Changes to a minibinder against a Chlorobiaceae redoxin domain protein

The surface covered by the binder lay around the Cys-Pro-Pro-Cys motif of the target, a redoxin domain protein from Chlorobiaceae. It took in the start of a helix, several neighbouring loops and a little of one strand. The binder was a 73-residue minibinder with a long N-terminal loop followed by helices. All structures and effects on binding described here were computed, and none was measured.

Target sequence: MKKMVFSLKRRVFALLFLGTLAATLFAPTPAAALPLAPEFTAVSLDGKTVASTKLAGKAYIVNFFASWCPPCRAEIPDMVLLQKKYESKGFTFIGVAVNENEPSMRAFITKNGISYPVVMVEERLIKAFSRYIEGGIRAIPTSFVVNSSGRITQVITGGRSKEVFEKIIIDALKKPVTHK

Starting binder sequence: EEDPGLSMPIPPFKKPRDQRLFTRAYMLMFRRFRDGEGSDEAVRAAFKPLIENDDPEVAALARRTYASFLASR

Modelled complex:
């Protein structure tokens, strides 16, 4: 009698334990979340407000650069073409000019036909994005790719070809996969 | 996968002269590398006063940058 009572209690406990373990094994593991892009607000050189809150639902690339930076200059014609191609699809570049004076940057924007917003760097802006790259922003060009969910998907140091940027833009525009 | 493109260090130097010299030397190096303009001697001459700088931060960055140029040859 004591042996049968033990066997039944062990079966019930084993089923409850197995069911609890199976539920935890089948529970969706939280996907590692991509880091949220930092909040920011700046005024572009054309007088428009550029704010992370106004970019909600859009993909964007924050590009730290300067007019005196040769590899930055080399990629700008391609970025201008990609801006024109993708701005109607919910994408924009945001140029952040570092170690630059405003008159020189305005002349550079005009000369190069830059149609995307350019802001002059502020300490808080470079500090906010520097948290997403080890050692901070120490070289340019440096780009932060933000997807349509407001998450940083890539940090890119150095120039890239038009084809590489286009693939990055297309990927950043993709909607998250839904669990259906 | 594409090769990582070239990047330019943001010069952290205290003296504006050292910042201007580094920016100029980097520009000559980049034009030499990308466009074949100028000469290797002109690039070396532009980096020399930076490598020989009495500020060890300037000299160290200049040596690393110039070493990368030589490795790309």
């Amino acid at each position: 009698m004591k042996k049968m009572v033990f066997s039944l209690k062990r079966r019930v406990f084993a089923l409850l334990f197995l069911g609890t373990l199976a539920a935890t094994l089948f529970a969706p593991t939280p996907a590692a979340a991509l880091p949220l892009a930092p909040e920011f607000t700046a005024v572009s050189l054309d007088g428009k407000t550029v704010a992370s809150t106004k970019l909600a639902g859009k993909a964007y690339i924050v590009n730290f650069f300067a007019s005196w930076c040769p590899p930055c200059r080399a990629e700008i014609p391609d970025m201008v073409l990609l801006q024109k191609k993708y701005e109607s699809k919910g994408f924009t570049f945001i140029g952040v000019a570092v170690n630059e004076n405003e008159p020189s940057m305005r002349a550079f924007i005009t000369k190069n036909g830059i149609s995307y917003p350019v802001v002059m760097v502020e300490e808080r802006l470079i500090k906010a994005f520097s948290r997403y790259i080890e050692g901070g922003i120490r070289a340019i060009p440096t780009s932060f790719v933000v997807n349509s969910s407001g998450r940083i998907t890539q940090v890119i140091t150095g120039g890239r070809s038009k084809e590489v940027f286009e693939k990055i833009i297309i990927d950043a525009l993709k909607k998250p996969v839904t669990h259906k | 996968e594409e090769d990582p493109g070239l990047s330019m260090p943001i010069p952290p130097f205290k003296k504006p002269r050292d910042q201007r010299l580094f920016t100029r030397a980097y520009m000559l190096m980049f034009r030499r590398f990308r466009d074949g303009e100028g000469s290797d001697e002109a690039v070396r001459a532009a980096f020399k006063p930076l490598i020989e700088n009495d500020d060890p931060e300037v000299a160290a960055l200049a040596r690393r940058t110039y070493a990368s140029f030589l490795a790309s040859r």

Every change was made in the binder. Each round was compared with the parent sequence, meaning the best design up to that point. The starting binder could not be placed on the target with confidence, so its residues had no assignable contacts.

Round 1. E2R reversed a charge in the N-terminal loop, and F30Y added a hydroxyl to an aromatic ring in the first helix. Neither original residue had a known partner. The variant ranked level with the parent sequence and was set aside. Its placement was also uncertain, leaving no contacts to interpret.

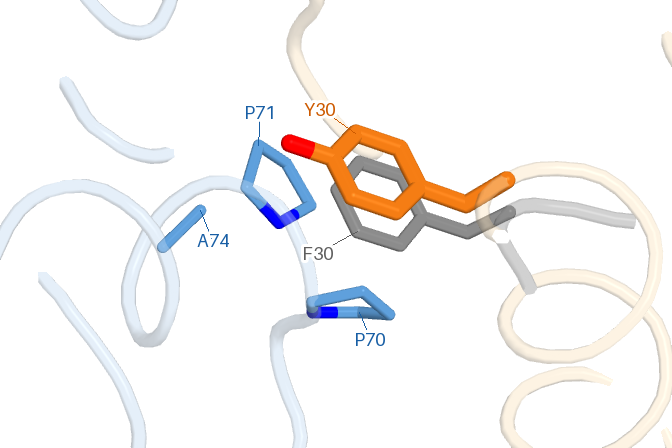
F30Y is shown near target Pro70, Pro71 and Ala74, with the old side chain in gray, the new one in orange and target residues in blue. In every panel, a dashed line is a polar contact in that particular model; only those that persist from model to model count as bonds in the text.

Round 2. E2R was paired with Y26R, which replaced an aromatic residue of the first helix with a flexible, positively charged one. The contacts of Glu2 and Tyr26 were unknown. This pair ranked worse and was dropped. No reliable complex emerged. Because E2R had also been present in the neutral first round, Y26R was the likelier cause, although it was not tested alone.

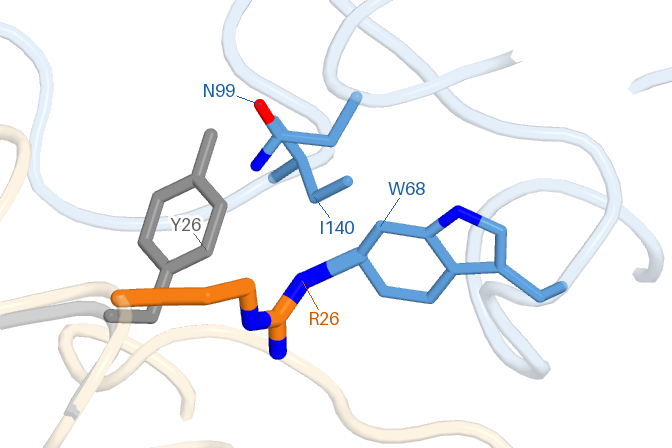
Y26R is shown with target Trp68, Asn99 and Ile140, the old binder being laid onto the new pose.

Round 3. F30M exchanged the ring of Phe30, still without an assigned partner, for a flexible hydrophobic chain. Predicted affinity was lower, and Phe30 stayed. The binding mode remained unresolved, so contacts could not explain the result.

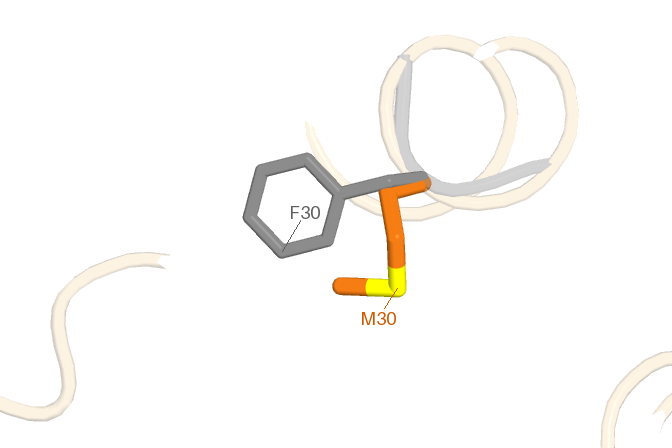
F30M is shown with the old binder laid onto the new pose and no target residue near enough to draw.

Round 4. G5N put a small polar side chain into the N-terminal loop, where Gly5 had no established contact. The ranking was essentially unchanged, and the parent sequence was retained. The model still gave no dependable position for the binder.

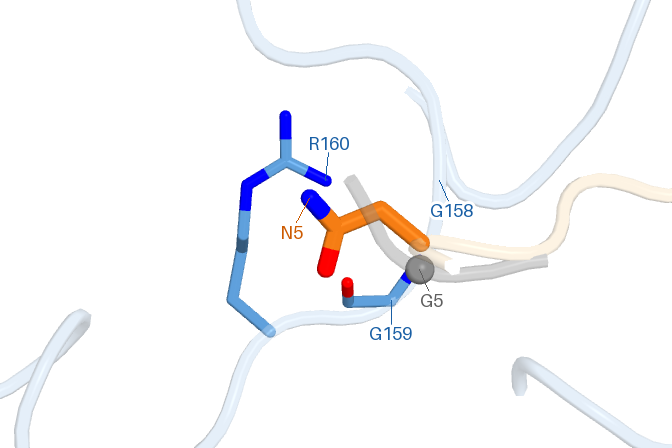
G5N is shown near target Gly158, Gly159 and Arg160.

Round 5. M27D replaced a hydrophobic residue of the first helix with a short acidic one. Met27 had no known contacts. The change was predicted to improve binding and was carried forward. The binder now took up a defined position, in which Asp27 rested against target Pro70 and formed a salt bridge with target Arg73. That charge pair, which methionine could not make, probably helped to fix the helix on the target.

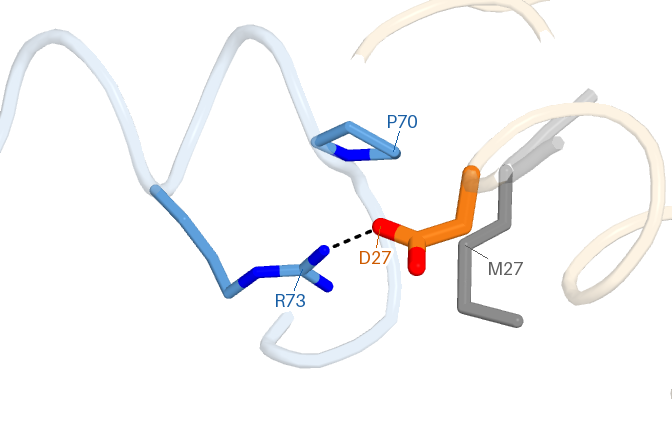
M27D is shown with target Pro70 and Arg73.

Round 6. G5N was combined with D35Y in the first helix. Gly5 had made a backbone-to-backbone hydrogen bond with target Gly159, while Asp35 had no lasting contact with the target. The variant ranked higher and became the parent sequence. Asn5 lay against target Arg160 and hydrogen-bonded to it, and Tyr35 just grazed target Ala74. A polar amide suits an arginine neighbour, so Asn5 offered a plausible explanation. However, G5N alone had made no difference on the earlier parent, and the two contributions could not be separated here.

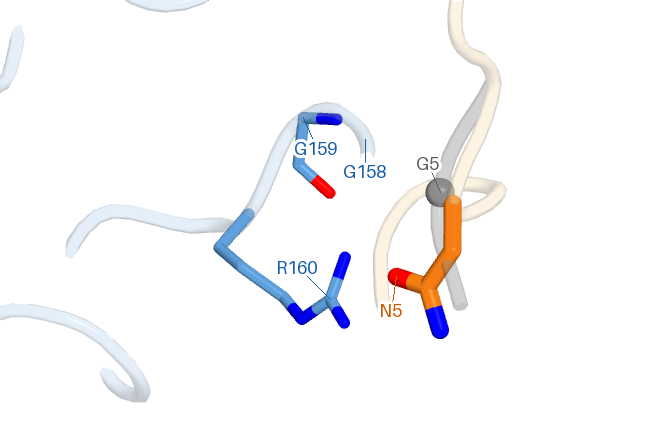
G5N is shown beside target Gly158, Gly159 and Arg160.

Round 7. E2S and I10F both altered the N-terminal loop. Glu2 had no persistent target partner. Ile10 had nestled against target Ile137, Arg138, Ala139 and Ile140, with its backbone hydrogen-bonded to that of Arg138. Predicted affinity was much lower, and both changes were discarded. The binder could no longer be placed reliably. A bulky, rigid ring may have fitted poorly into the space occupied by isoleucine and disturbed the backbone pairing, though an effect of E2S was not excluded.

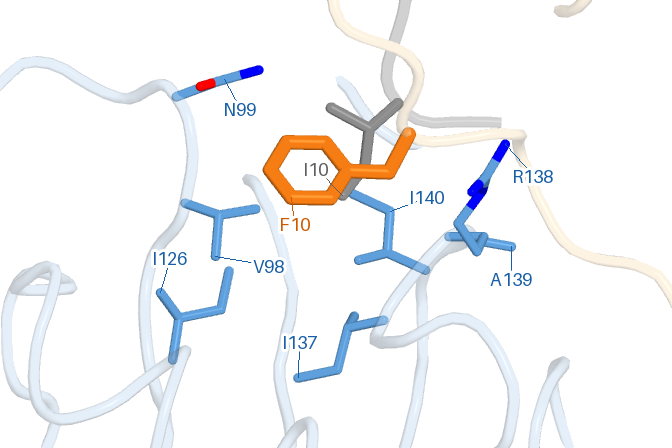
I10F is shown with nearby target residues, including Val98 and Ile137 through Ile140.

Round 8. L61A shortened a hydrophobic side chain in the third helix, where Leu61 made no sustained contact with the target. The variant ranked far worse and was not kept. It had no well-defined binding mode. Interface contacts did not account for this, but Leu61 may have supported the binder's own helical core and thereby held the binding residues in place.

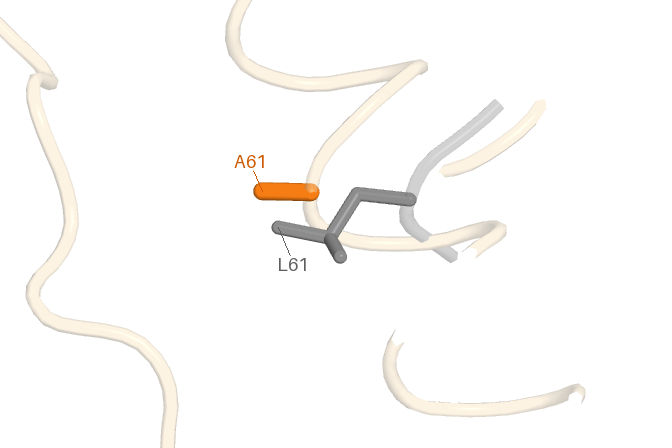
L61A is shown, with no target residue close enough to be drawn.

Round 9. S7D introduced an acid into the loop, and F30N put a small amide into the first helix. Ser7 had brushed target Pro71, Ala139, Ile140, Pro141, Thr157 and Gly158. Phe30 had covered target Pro70, Pro71 and Ala74. Together the changes were expected to reduce affinity sharply, and the parent sequence stood. The position of the binder became uncertain. Either change could have been responsible, since one brought a charge into largely nonpolar surroundings and the other removed a ring from the proline surface.

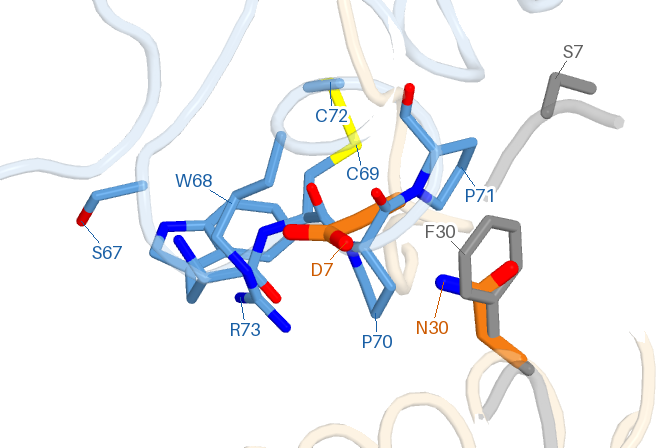
S7D and F30N are shown near target Trp68 through Arg73, the variant being laid onto the earlier design's pose.

Round 10. D3E lengthened an acidic loop residue, and F30Y was tried on the current parent. Asp3 had lightly touched target Arg160 and Ser161, and Phe30 had lain across target Pro70, Pro71 and Ala74. No clear change in affinity was predicted, so neither was adopted. Glu3 had no stable partner, while Tyr30 kept both prolines but not Ala74. The contacts that disappeared seemed to be of little importance.

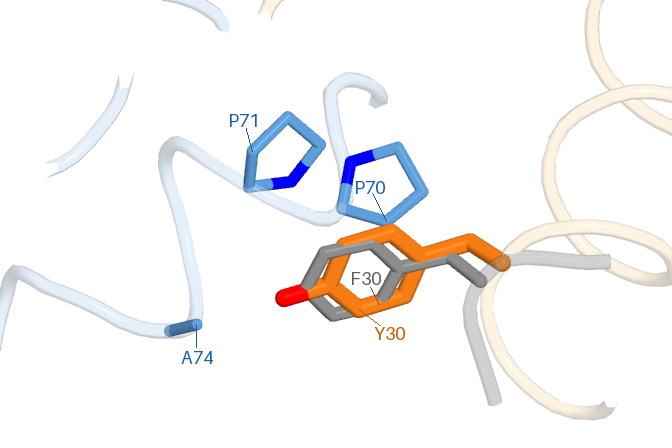
F30Y is shown against target Pro70, Pro71 and Ala74.

Round 11. L6V and M8L exchanged hydrophobic residues within the loop. The backbone of Leu6 had hydrogen-bonded to that of target Gly159. Met8 had fitted against target Trp68, Cys69 and Pro71, with a backbone-to-backbone hydrogen bond to target Ile140. The pair was predicted to impair binding severely and was dropped. No trustworthy placement remained. Leucine may have been unable to follow the path of the slender, unbranched methionine, or valine may have constrained the neighbouring backbone. This round could not distinguish the two.

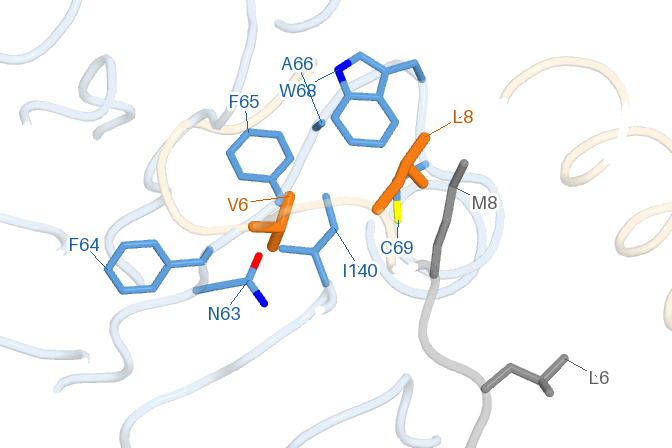
M8L and L6V are shown with target residues including Trp68, Cys69 and Ile140, the variant being laid onto the earlier design's pose.

Round 12. S7A removed the hydroxyl from Ser7, which had made only glancing contacts with target Pro71, Ala139 through Pro141, Thr157 and Gly158. Predicted affinity was higher, and the change entered the parent sequence. Ala7 sat snugly against target Thr157. A methyl group probably suited this confined, mostly nonpolar spot better than a hydroxyl with no hydrogen-bonding partner on the target. That reading also fitted the result for the variant carrying Asp7 in round 9.

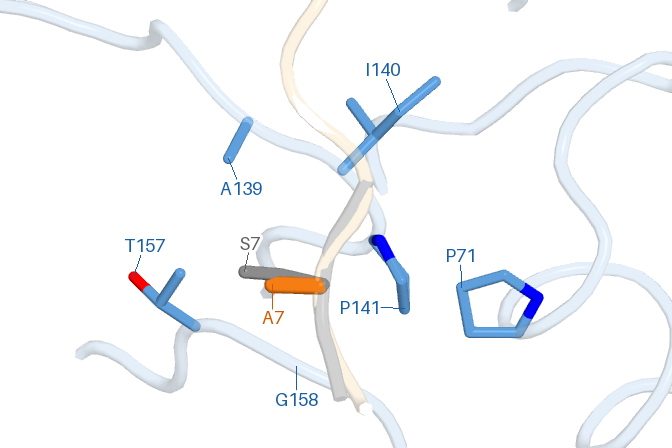
S7A is shown among target Pro71, Ala139, Ile140, Pro141, Thr157 and Gly158.

Round 13. P12N changed the loop, and S68R changed the third helix. Neither Pro12 nor Ser68 of the binder had been in regular contact with the target. The variant ranked better, and both changes were carried forward. Asn12 and Arg68 also stayed clear of the target, so contacts did not explain the gain. An effect on loop conformation or helix stability was possible, but neither change was isolated.

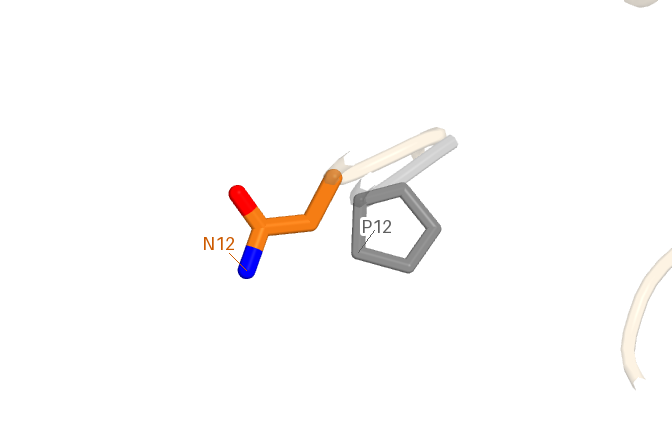
P12N is shown, with no target residue within drawing distance.

Round 14. F30Y was made on its own, at the ring that rested on target Pro70, Pro71 and Ala74. It ranked about equal to the parent sequence, and Phe30 was retained. Tyr30 again held the prolines without Ala74. Elsewhere, binder Tyr26 lost its contact with target Pro71, and binder Arg31 was no longer close to the similarly charged target Arg73. These small losses and reliefs may have cancelled, with the ring doing much the same job in either residue.

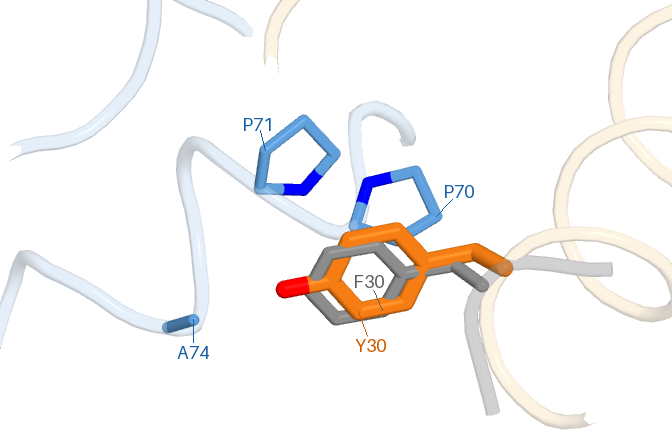
F30Y is shown beside target Pro70, Pro71 and Ala74.

Round 15. P9L replaced a loop proline that had only skimmed target Arg138 and Ala139. The design ranked much lower, so Pro9 stayed. Leu9 touched the same residues just as lightly, but the adjacent binder Ile10 lost its contact with target Val98. Binder Arg31 also moved away from target Arg73, without rescuing the result. Proline restricts backbone rotation, and here it probably held the loop in a shape that presented Met8 and Ile10 to the target.

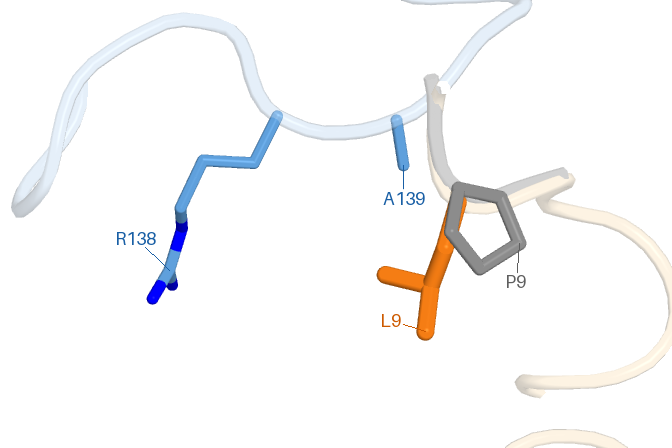
P9L is shown next to target Arg138 and Ala139.

Round 16. Y26E put an acid in place of Tyr26, whose side chain had lain against target Pro70 and Pro71. This was expected to reduce affinity greatly and was not adopted. The model no longer settled on a credible complex. Proline rings offer a nonpolar surface that pairs well with an aromatic face, and a carboxylate was probably a poor substitute.

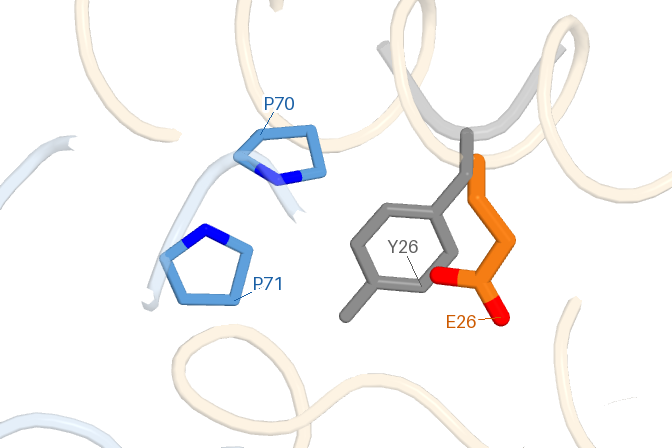
Y26E is shown with target Pro70 and Pro71.

Round 17. Y26L replaced the same tyrosine, the partner of target Pro70 and Pro71, with an aliphatic side chain. It ranked far lower than the parent sequence and was discarded. Leu26 reached only Pro70, and the binder shifted. Binder Met8 gained a contact with target Pro70, but Asp27 lost its own, Ile10 left target Val98, and Arg31 moved away from target Arg73. Hydrophobicity alone was apparently insufficient. Together with the glutamate and arginine variants, this suggested that position 26 needed a broad aromatic ring.

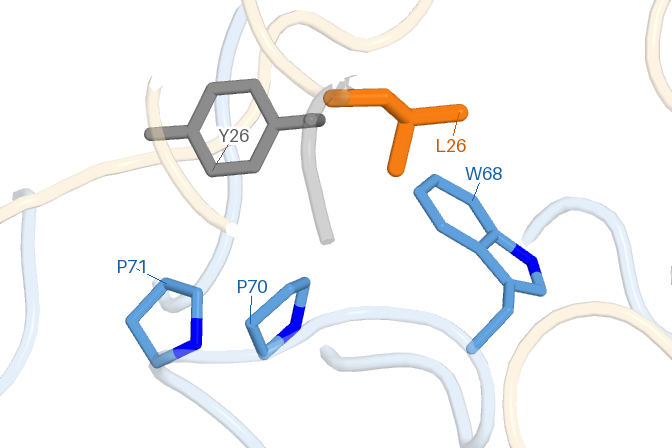
Y26L is shown with target Trp68, Pro70 and Pro71.

The best design overall was the parent sequence established in round 13, carrying G5N, S7A, P12N, M27D, D35Y and S68R. It ranked far better than the starting binder, and its interface was predicted with confidence.

Final binder sequence: EEDPNLAMPIPNFKKPRDQRLFTRAYDLMFRRFRYGEGSDEAVRAAFKPLIENDDPEVAALARRTYARFLASR

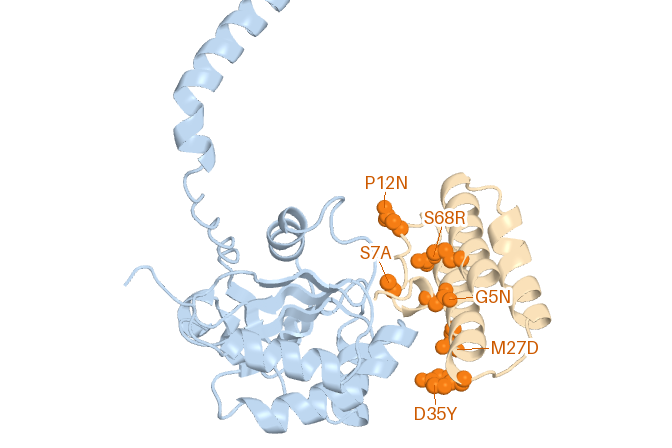
The whole final complex is shown with the target in pale blue, the binder in pale orange and the side chains that differ from the start as orange spheres.

The predictions favored a binder that engaged this target with both an extended loop and a helix. In the loop, the backbones of Leu6, Met8 and Ile10 hydrogen-bonded to those of target Gly159, Ile140 and Arg138, respectively. The preferred side chains were a small nonpolar one at position 7 against target Thr157, methionine at 8 against target Trp68, Cys69 and Pro71, proline at 9, and isoleucine at 10 against target Val98 and Ile137 through Ile140. Support for Leu6, Met8 and Ile10 came from their contacts and from paired changes only. Binder Pro11 and Thr23 also leaned on target Trp68 but were never varied. The contact between binder Asn5 and target Arg160 did not stand out in the final interface.

On the helix, the predictions favored aromatic rings over target Pro70 and Pro71, with tyrosine at position 26 and either phenylalanine or tyrosine at 30. They also favored an acid at 27 to pair with target Arg73. Binder Arg31 remained near that same arginine, a possible repulsion that was not tested directly. The models argued against losing either ring, adding charge or bulk to the closely fitted part of the loop, replacing Pro9, or trimming Leu61, which appeared to matter without lying at the interface.